The binder, a nanobody, covered a helical surface of 5-carboxymethyl-2-hydroxymuconate Delta-isomerase from Legionella. On this surface, a small hydrophobic patch of leucine and valine lay among glutamines, a histidine and several charged side chains.

Target sequence: MPQLLLEYSANVIEKDKVTAVFPLLHAVLSQDLPAQLGNCKSRAVECKDYYIADGQPQQAFILVNLTILAGRSEETLQKVGEKLMAVLRQHFSASLNKLQLQIFLEIDVLEKRYFKITSAEPELKL

Starting binder: QVQLQESGGGLVQPGGSLRLSCAASGTDLSLTLVGWYRQAPGKERELVASILGTDSTYYAESVEGRFTISRDNVKNTLYLQMNSLKPEDTAMYYCRDILKDSWGQGTQVTVSS

Co-folded model of the target and the binder:
Amino acid sequence: MPQLLLEYSANVIEKDKVTAVFPLLHAVLSQDLPAQLGNCKSRAVECKDYYIADGQPQQAFILVNLTILAGRSEETLQKVGEKLMAVLRQHFSASLNKLQLQIFLEIDVLEKRYFKITSAEPELKL
Amino acid sequence: QVQLQESGGGLVQPGGSLRLSCAASGTDLSLTLVGWYRQAPGKERELVASILGTDSTYYAESVEGRFTISRDNVKNTLYLQMNSLKPEDTAMYYCRDILKDSWGQGTQVTVSS
């Protein structure tokens, strides 16, 4: 961990370059959590079926969920969140300018019950 | 260690042009948010322009249409082309890697008749 999920409404203008943002988000996580880069994983999901407020067609969303293990201070998480939001704001600036876009970042902290297997370490370590 | 070295400042007449450069080491400008700030005498530092590793750009309203930010990934160098310079553009200009909280030493731009 860390793990990122980016969900976006299908009307987002930058939809052909959404995943291009992930290397920049991973750079922030690697530097400021910090996290090992090899543990950062991101995915994007286009939401083709969505409804926002009263349903006006220019309304849009981008929801980013960051899941991390416990152990970081509130100051660290605030700084990480602000840097991630700065990247997202600039990358999706066309949608911010032309649509009624809302961008959200949620940081979830997982305290325990996290399990991992890799190709390099295929046995479960308990 | 991030090191940012600005150059290209100087004295220029109103309506003139300057090109600022910022050579970077210890950071990959294609993987960060990097920009130019300026500080005029008696004022706070303000963001002038920024460029994201995905080439998305931002400009302050006071410079839009006159200034152009760009990046050379081979040289790992950030540029600011400043055209149609005005006396109010007089300031110390700083390069900053925004995501790494790193600043250059600054280069003075003076626009005077």

Residues are numbered sequentially along each chain, not by an antibody scheme. All structures and outcomes described here were computed from models of the interface, not measured.

At the start, the binder's CDR2 lay across target A20, L24, V87, Q90 and H91, while its CDR3 met target V28, Q31, K79, K83 and V87. Each variant was made from, and compared with, the best design up to that point, called the parent.

## Variant 1: L31F

Once L31F was introduced into CDR1, the binder was predicted to be neither tighter nor weaker, and the parent was kept. The leucine had only grazed target P23, L24 and A27, whereas the phenylalanine rested against P23. Elsewhere, binder D101 came close to the like charge of target D32, which may have offset any gain from the ring.

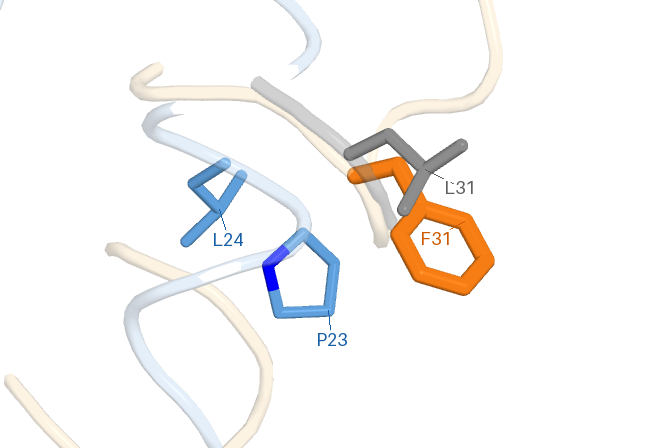
Binder change L31F beside target P23 and L24, with the old side chain in gray, the new one in orange and target residues in blue. The close-ups each come from a single predicted structure, whose polar contacts are dashed; some don't hold up in repeat predictions, and the text doesn't count them.

## Variant 2: L33T and I51L

When L33T and I51L were made together, predicted binding went down sharply. In the parent, binder L33 had brushed target A86 and Q90, and binder I51 had brushed Q90. The variant could not be placed reliably on the target. Such light contacts did not explain so large a loss, and neither change could be singled out.

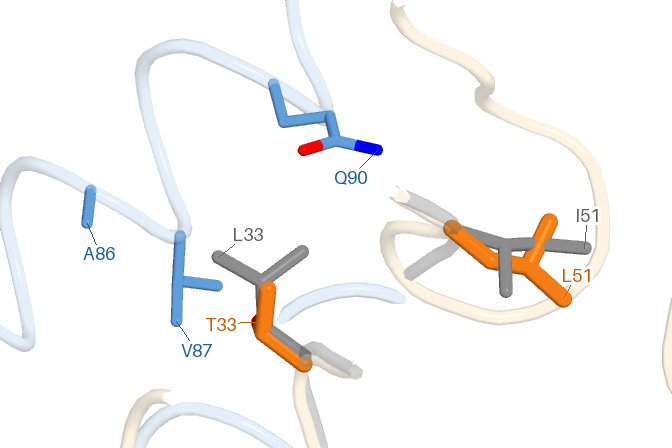
L33T and I51L laid onto the parent's pose, near target A86, V87 and Q90.

## Variant 3: Y58E

Carrying Y58E in CDR2, the binder was predicted to bind the target more readily. The tyrosine had made only glancing contact with target Q90. The glutamate lay against Q90 and formed a salt bridge with target R89, so a little-used ring probably gave way to a useful charge pair. Binder S56 also gained a hydrogen bond to target S93, while binder D101 lost its salt bridge to target K83. This variant became the parent.

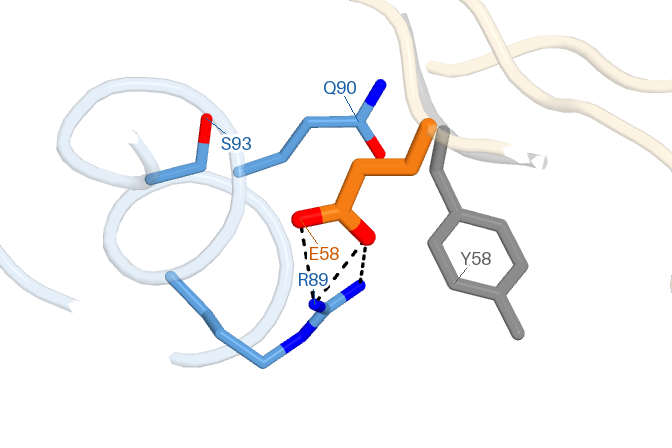
Y58E with target R89, Q90 and S93.

## Variant 4: L31V

L31V probably impaired binding, according to the prediction, and was dropped. In this parent, binder L31 sat against target P23. The shorter valine lost that contact and only skimmed target L24 and A27. Since phenylalanine had been tolerated, the position seemed to need enough length to reach the proline.

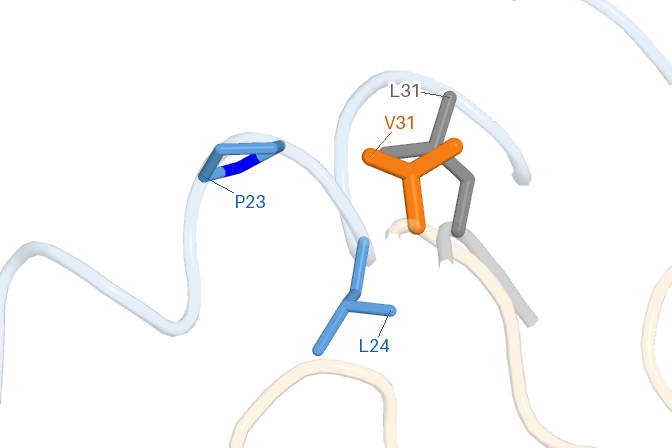
L31V with target P23 and L24.

## Variant 5: T57I

With T57I, the binder was expected to bind less avidly, so the parent stayed. Both side chains had only marginal contact with target Q90. The difference lay further along CDR2, where binder T54 lost its packing against target A20 and H91 and its hydrogen bond to H91. Replacing the threonine with a bulkier, nonpolar residue may have shifted the loop.

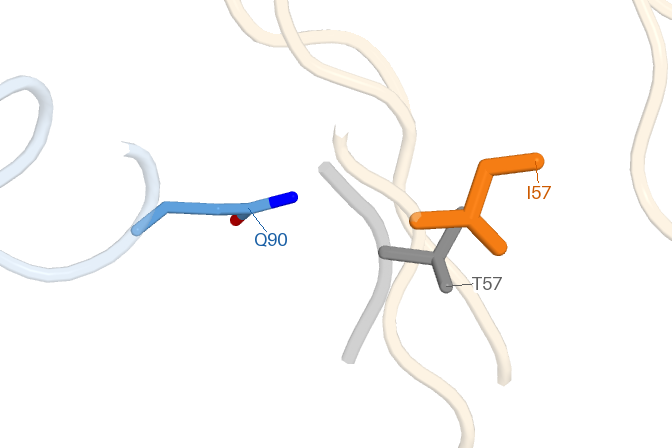
T57I with target Q90.

## Variant 6: L99V

The computed effect of L99V on binding, judged against the parent, was a reduction. This CDR3 residue kept its backbone hydrogen bonds to target Q31 and K83, but the valine leaned on target A27, where the leucine had lain against K83 and V87. Binder L52 also lost target V87, and binder T54 lost target A20 and its hydrogen bond to H91.

New contacts, from binder L33 to target A86 and Q90 and from binder K100 to target Q31, did not compensate. Leucine's extra reach probably helped cover the hydrophobic patch, and it was retained.

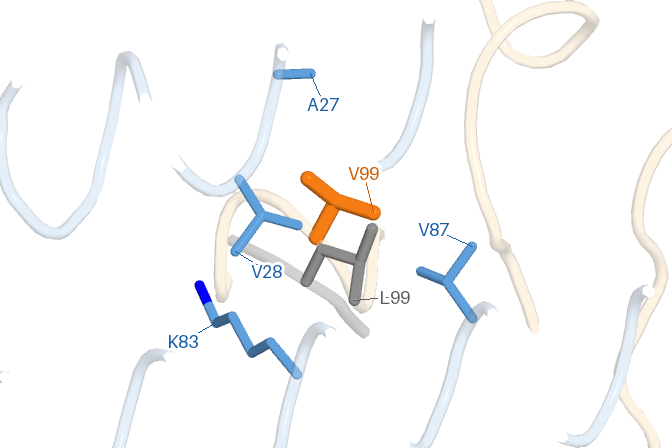
L99V with target A27, V28, K83 and V87.

## Variant 7: L33G

Once L33G was introduced, the design became a far weaker binder in the prediction, with no dependable binding pose. This time the loss belonged to position 33 alone. Because the leucine had touched target A86 and Q90 so lightly, its bulk may have mattered mainly in supporting the neighbouring loops. Glycine would remove that support and loosen the backbone.

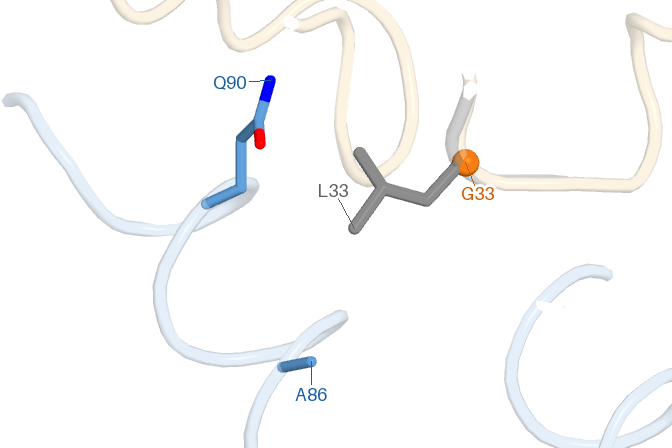
L33G laid onto the parent's pose, near target A86 and Q90.

## Variant 8: L52I and S56R

When L52I and S56R were made in CDR2, modelled binding fell steeply and the binder's placement became uncertain. In the parent, binder L52 had nestled among target L24, V87, Q90 and H91, and binder S56 had hydrogen-bonded to target Q90 and S93. Isoleucine branches closer to the backbone and may have fitted the patch poorly, or arginine may have crowded the serine's site. The two effects could not be separated.

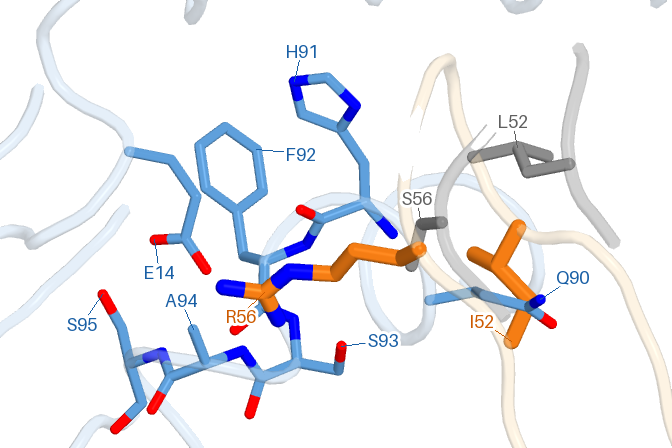
L52I and S56R laid onto the parent's pose, with target residues including Q90, H91 and S93.

## Variant 9: L52V and T57F

L52V with T57F left the binder predicted to bind far less readily, and no trustworthy complex emerged. Valine shortened the side chain that had reached target L24, V87, Q90 and H91. Phenylalanine put a large ring at binder position 57, on the fringe of target Q90, where isoleucine had already fared worse than threonine. Either change, or both, could have been responsible.

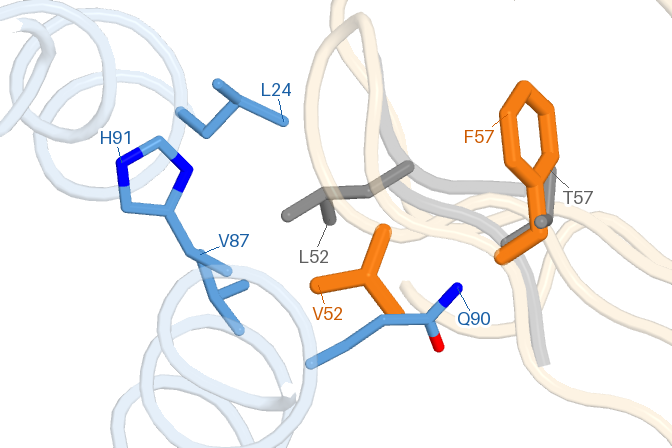
L52V and T57F laid onto the parent's pose, near target L24, V87, Q90 and H91.

## Variant 10: T32V and L33V

Together, T32V and L33V were predicted to impair binding severely, leaving no reliable pose. Both CDR1 residues had been peripheral, with binder T32 grazing target L24 and binder L33 grazing target A86 and Q90. The result was consistent with a need for leucine's size and shape at position 33, although losing the hydroxyl at position 32 may also have counted.

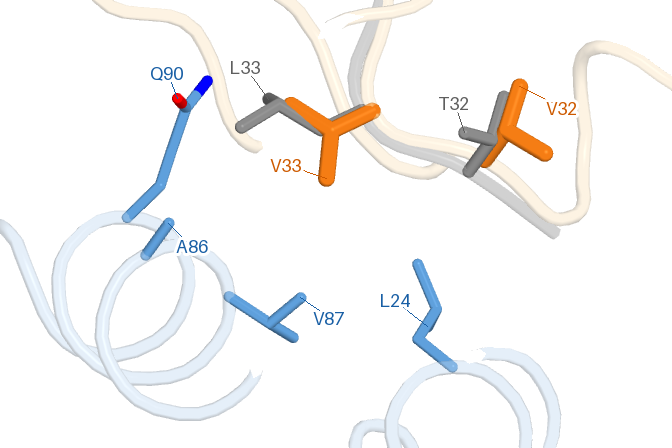
T32V and L33V laid onto the parent's pose, near target L24, A86, V87 and Q90.

## Variant 11: S56T

With S56T, the binder was expected to bind much as before, and the serine was kept. Threonine preserved the packing and the backbone hydrogen bond to target Q90, but lacked the serine's bonds to the Q90 backbone and to target S93. Those bonds apparently added little, or the extra methyl group made up for them.

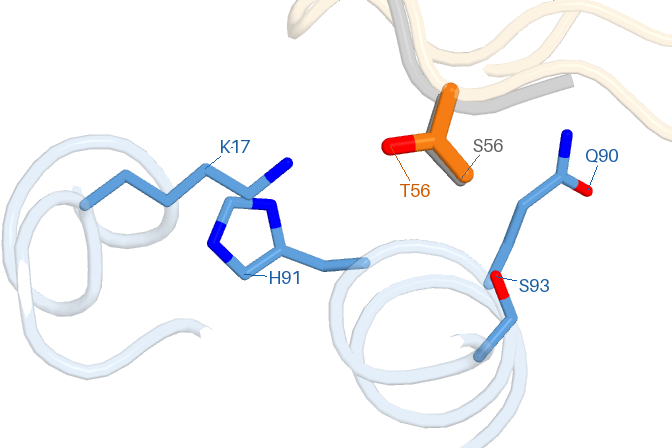
S56T with target K17, Q90, H91 and S93.

## Variant 12: L33D

The predicted effect of L33D on binding was a large reduction, and the variant found no convincing position on the target. A short, charged side chain replaced the leucine that had lightly touched target A86 and Q90. Partly burying a carboxylate is costly, but glycine had also done badly, so loss of hydrophobic bulk was the simpler shared explanation.

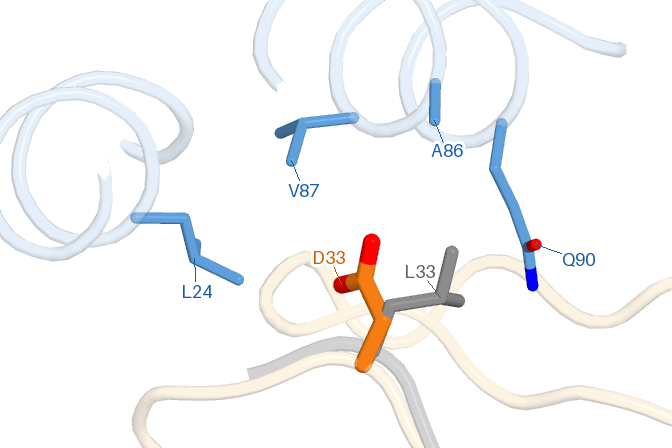
L33D laid onto the parent's pose, near target L24, A86, V87 and Q90.

## Variant 13: I51V, T54N and L99R

Once I51V, T54N and L99R were introduced, the binder was modelled as far weaker and could not be positioned with confidence. Binder I51 had scarcely met target Q90, but binder T54 had engaged target A20 and H91, and binder L99 had lain against target K83 and V87. Arginine at position 99 would bring a positive charge beside a lysine and a hydrophobic surface. That was a plausible cause, though the other changes could have contributed.

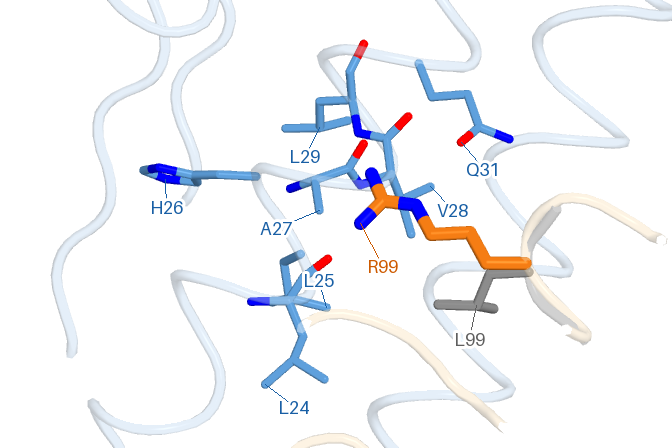
L99R laid onto the parent's pose, with target residues including L24, A27, V28 and Q31.

## Variant 14: S30R, T32S and K100R

When S30R, T32S and K100R were made, predicted binding went up, and all three passed into the new parent. Binder R100 kept the lysine's packing against target Q31 and added a hydrogen bond, a pairing that suits a guanidinium group and an amide. Binder R30 just reached target L24, where the serine had made no steady contact, and binder S32 grazed L24 as the threonine had.

Binder L99 also gained contact with target V28, and binder D101 recovered its salt bridge to target K83, while binder S56 lost its bond to target S93. This suggested a better-seated CDR3, but no single change could be credited.

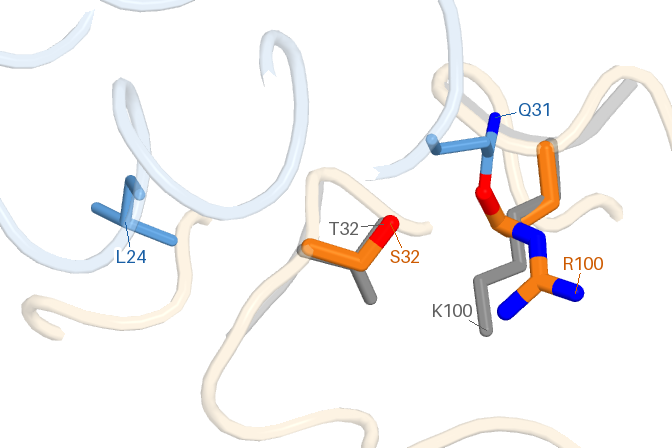
K100R and T32S with target L24 and Q31.

## Variant 15: L99P

Bearing L99P, the binder was predicted to bind far less readily, with no well-defined pose, and the parent stood. The leucine had fitted against target V28, K83 and V87 while its backbone hydrogen-bonded to target Q31 and K83. Proline is shorter, lacks the amide hydrogen and restricts the backbone, so it probably disturbed both roles.

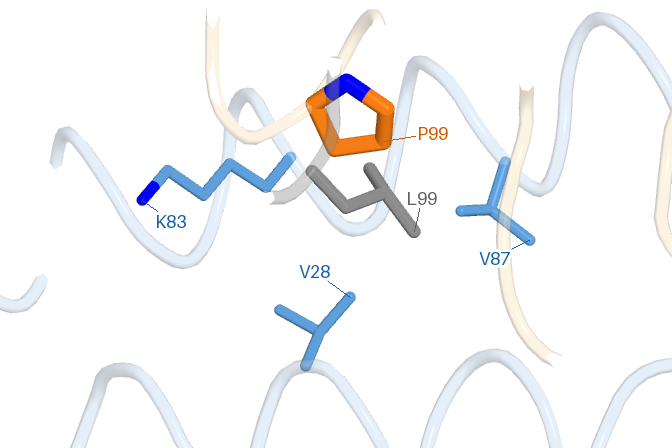
L99P with target V28, K83 and V87.

## Variant 16: V34T and D101E

V34T and D101E together probably improved binding, going by the computed result, and both were kept. Binder position 34 had no lasting target contact before or after. Binder D101 had formed a salt bridge with target K83, whereas E101 bridged both K79 and K83 and also lay against K83. Glutamate's extra reach may have outweighed its closeness to the like charge of target D32, though an indirect contribution from V34T could not be excluded.

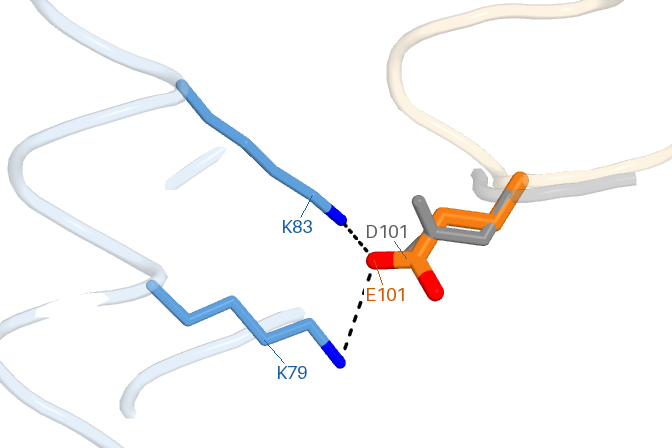
D101E with target K79 and K83.

## The resulting design

Variant 16 was the best design overall. It carried S30R, T32S, V34T, Y58E, K100R and D101E, and was predicted to bind far better than the starting binder, with a confidently modelled interface.

Final binder: QVQLQESGGGLVQPGGSLRLSCAASGTDLRLSLTGWYRQAPGKERELVASILGTDSTEYAESVEGRFTISRDNVKNTLYLQMNSLKPEDTAMYYCRDILRESWGQGTQVTVSS

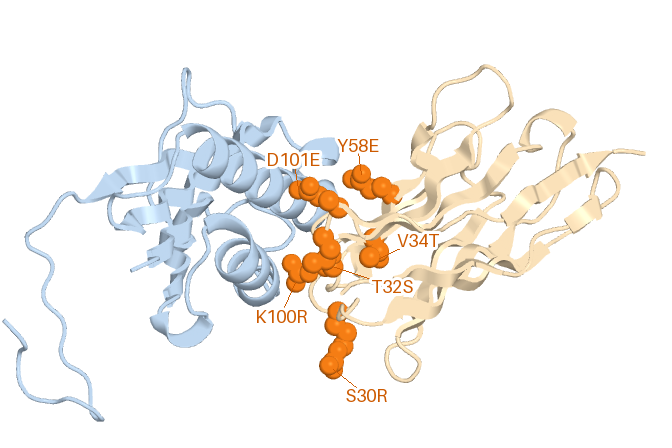
The whole final complex, with the target in pale blue, the binder in pale orange and side chains that differ from the start as orange spheres.

## What the target wanted from a binder

The predictions favored leucines at binder positions 52 and 99, covering the hydrophobic patch of target L24, V28 and V87. They also favored a side chain at binder position 31 long enough to reach target P23, and leucine at position 33 despite its slight contacts. Small hydroxyl-bearing residues suited CDR2, where binder S50 and S56 bonded to target Q90 and binder T54 to target H91. Threonine served about as well as serine at position 56.

Around this core, the better designs had long charged side chains matched to the target: binder E58 to target R89, binder R100 to target Q31, and binder E101 to target K79 and K83. Of these, only E58 was tested alone.

The predictions argued against valine at binder position 31 or 99, proline at 99, glycine or aspartate at 33, and isoleucine at 57. Replacing binder L52 also looked risky, although it was only ever changed alongside another residue.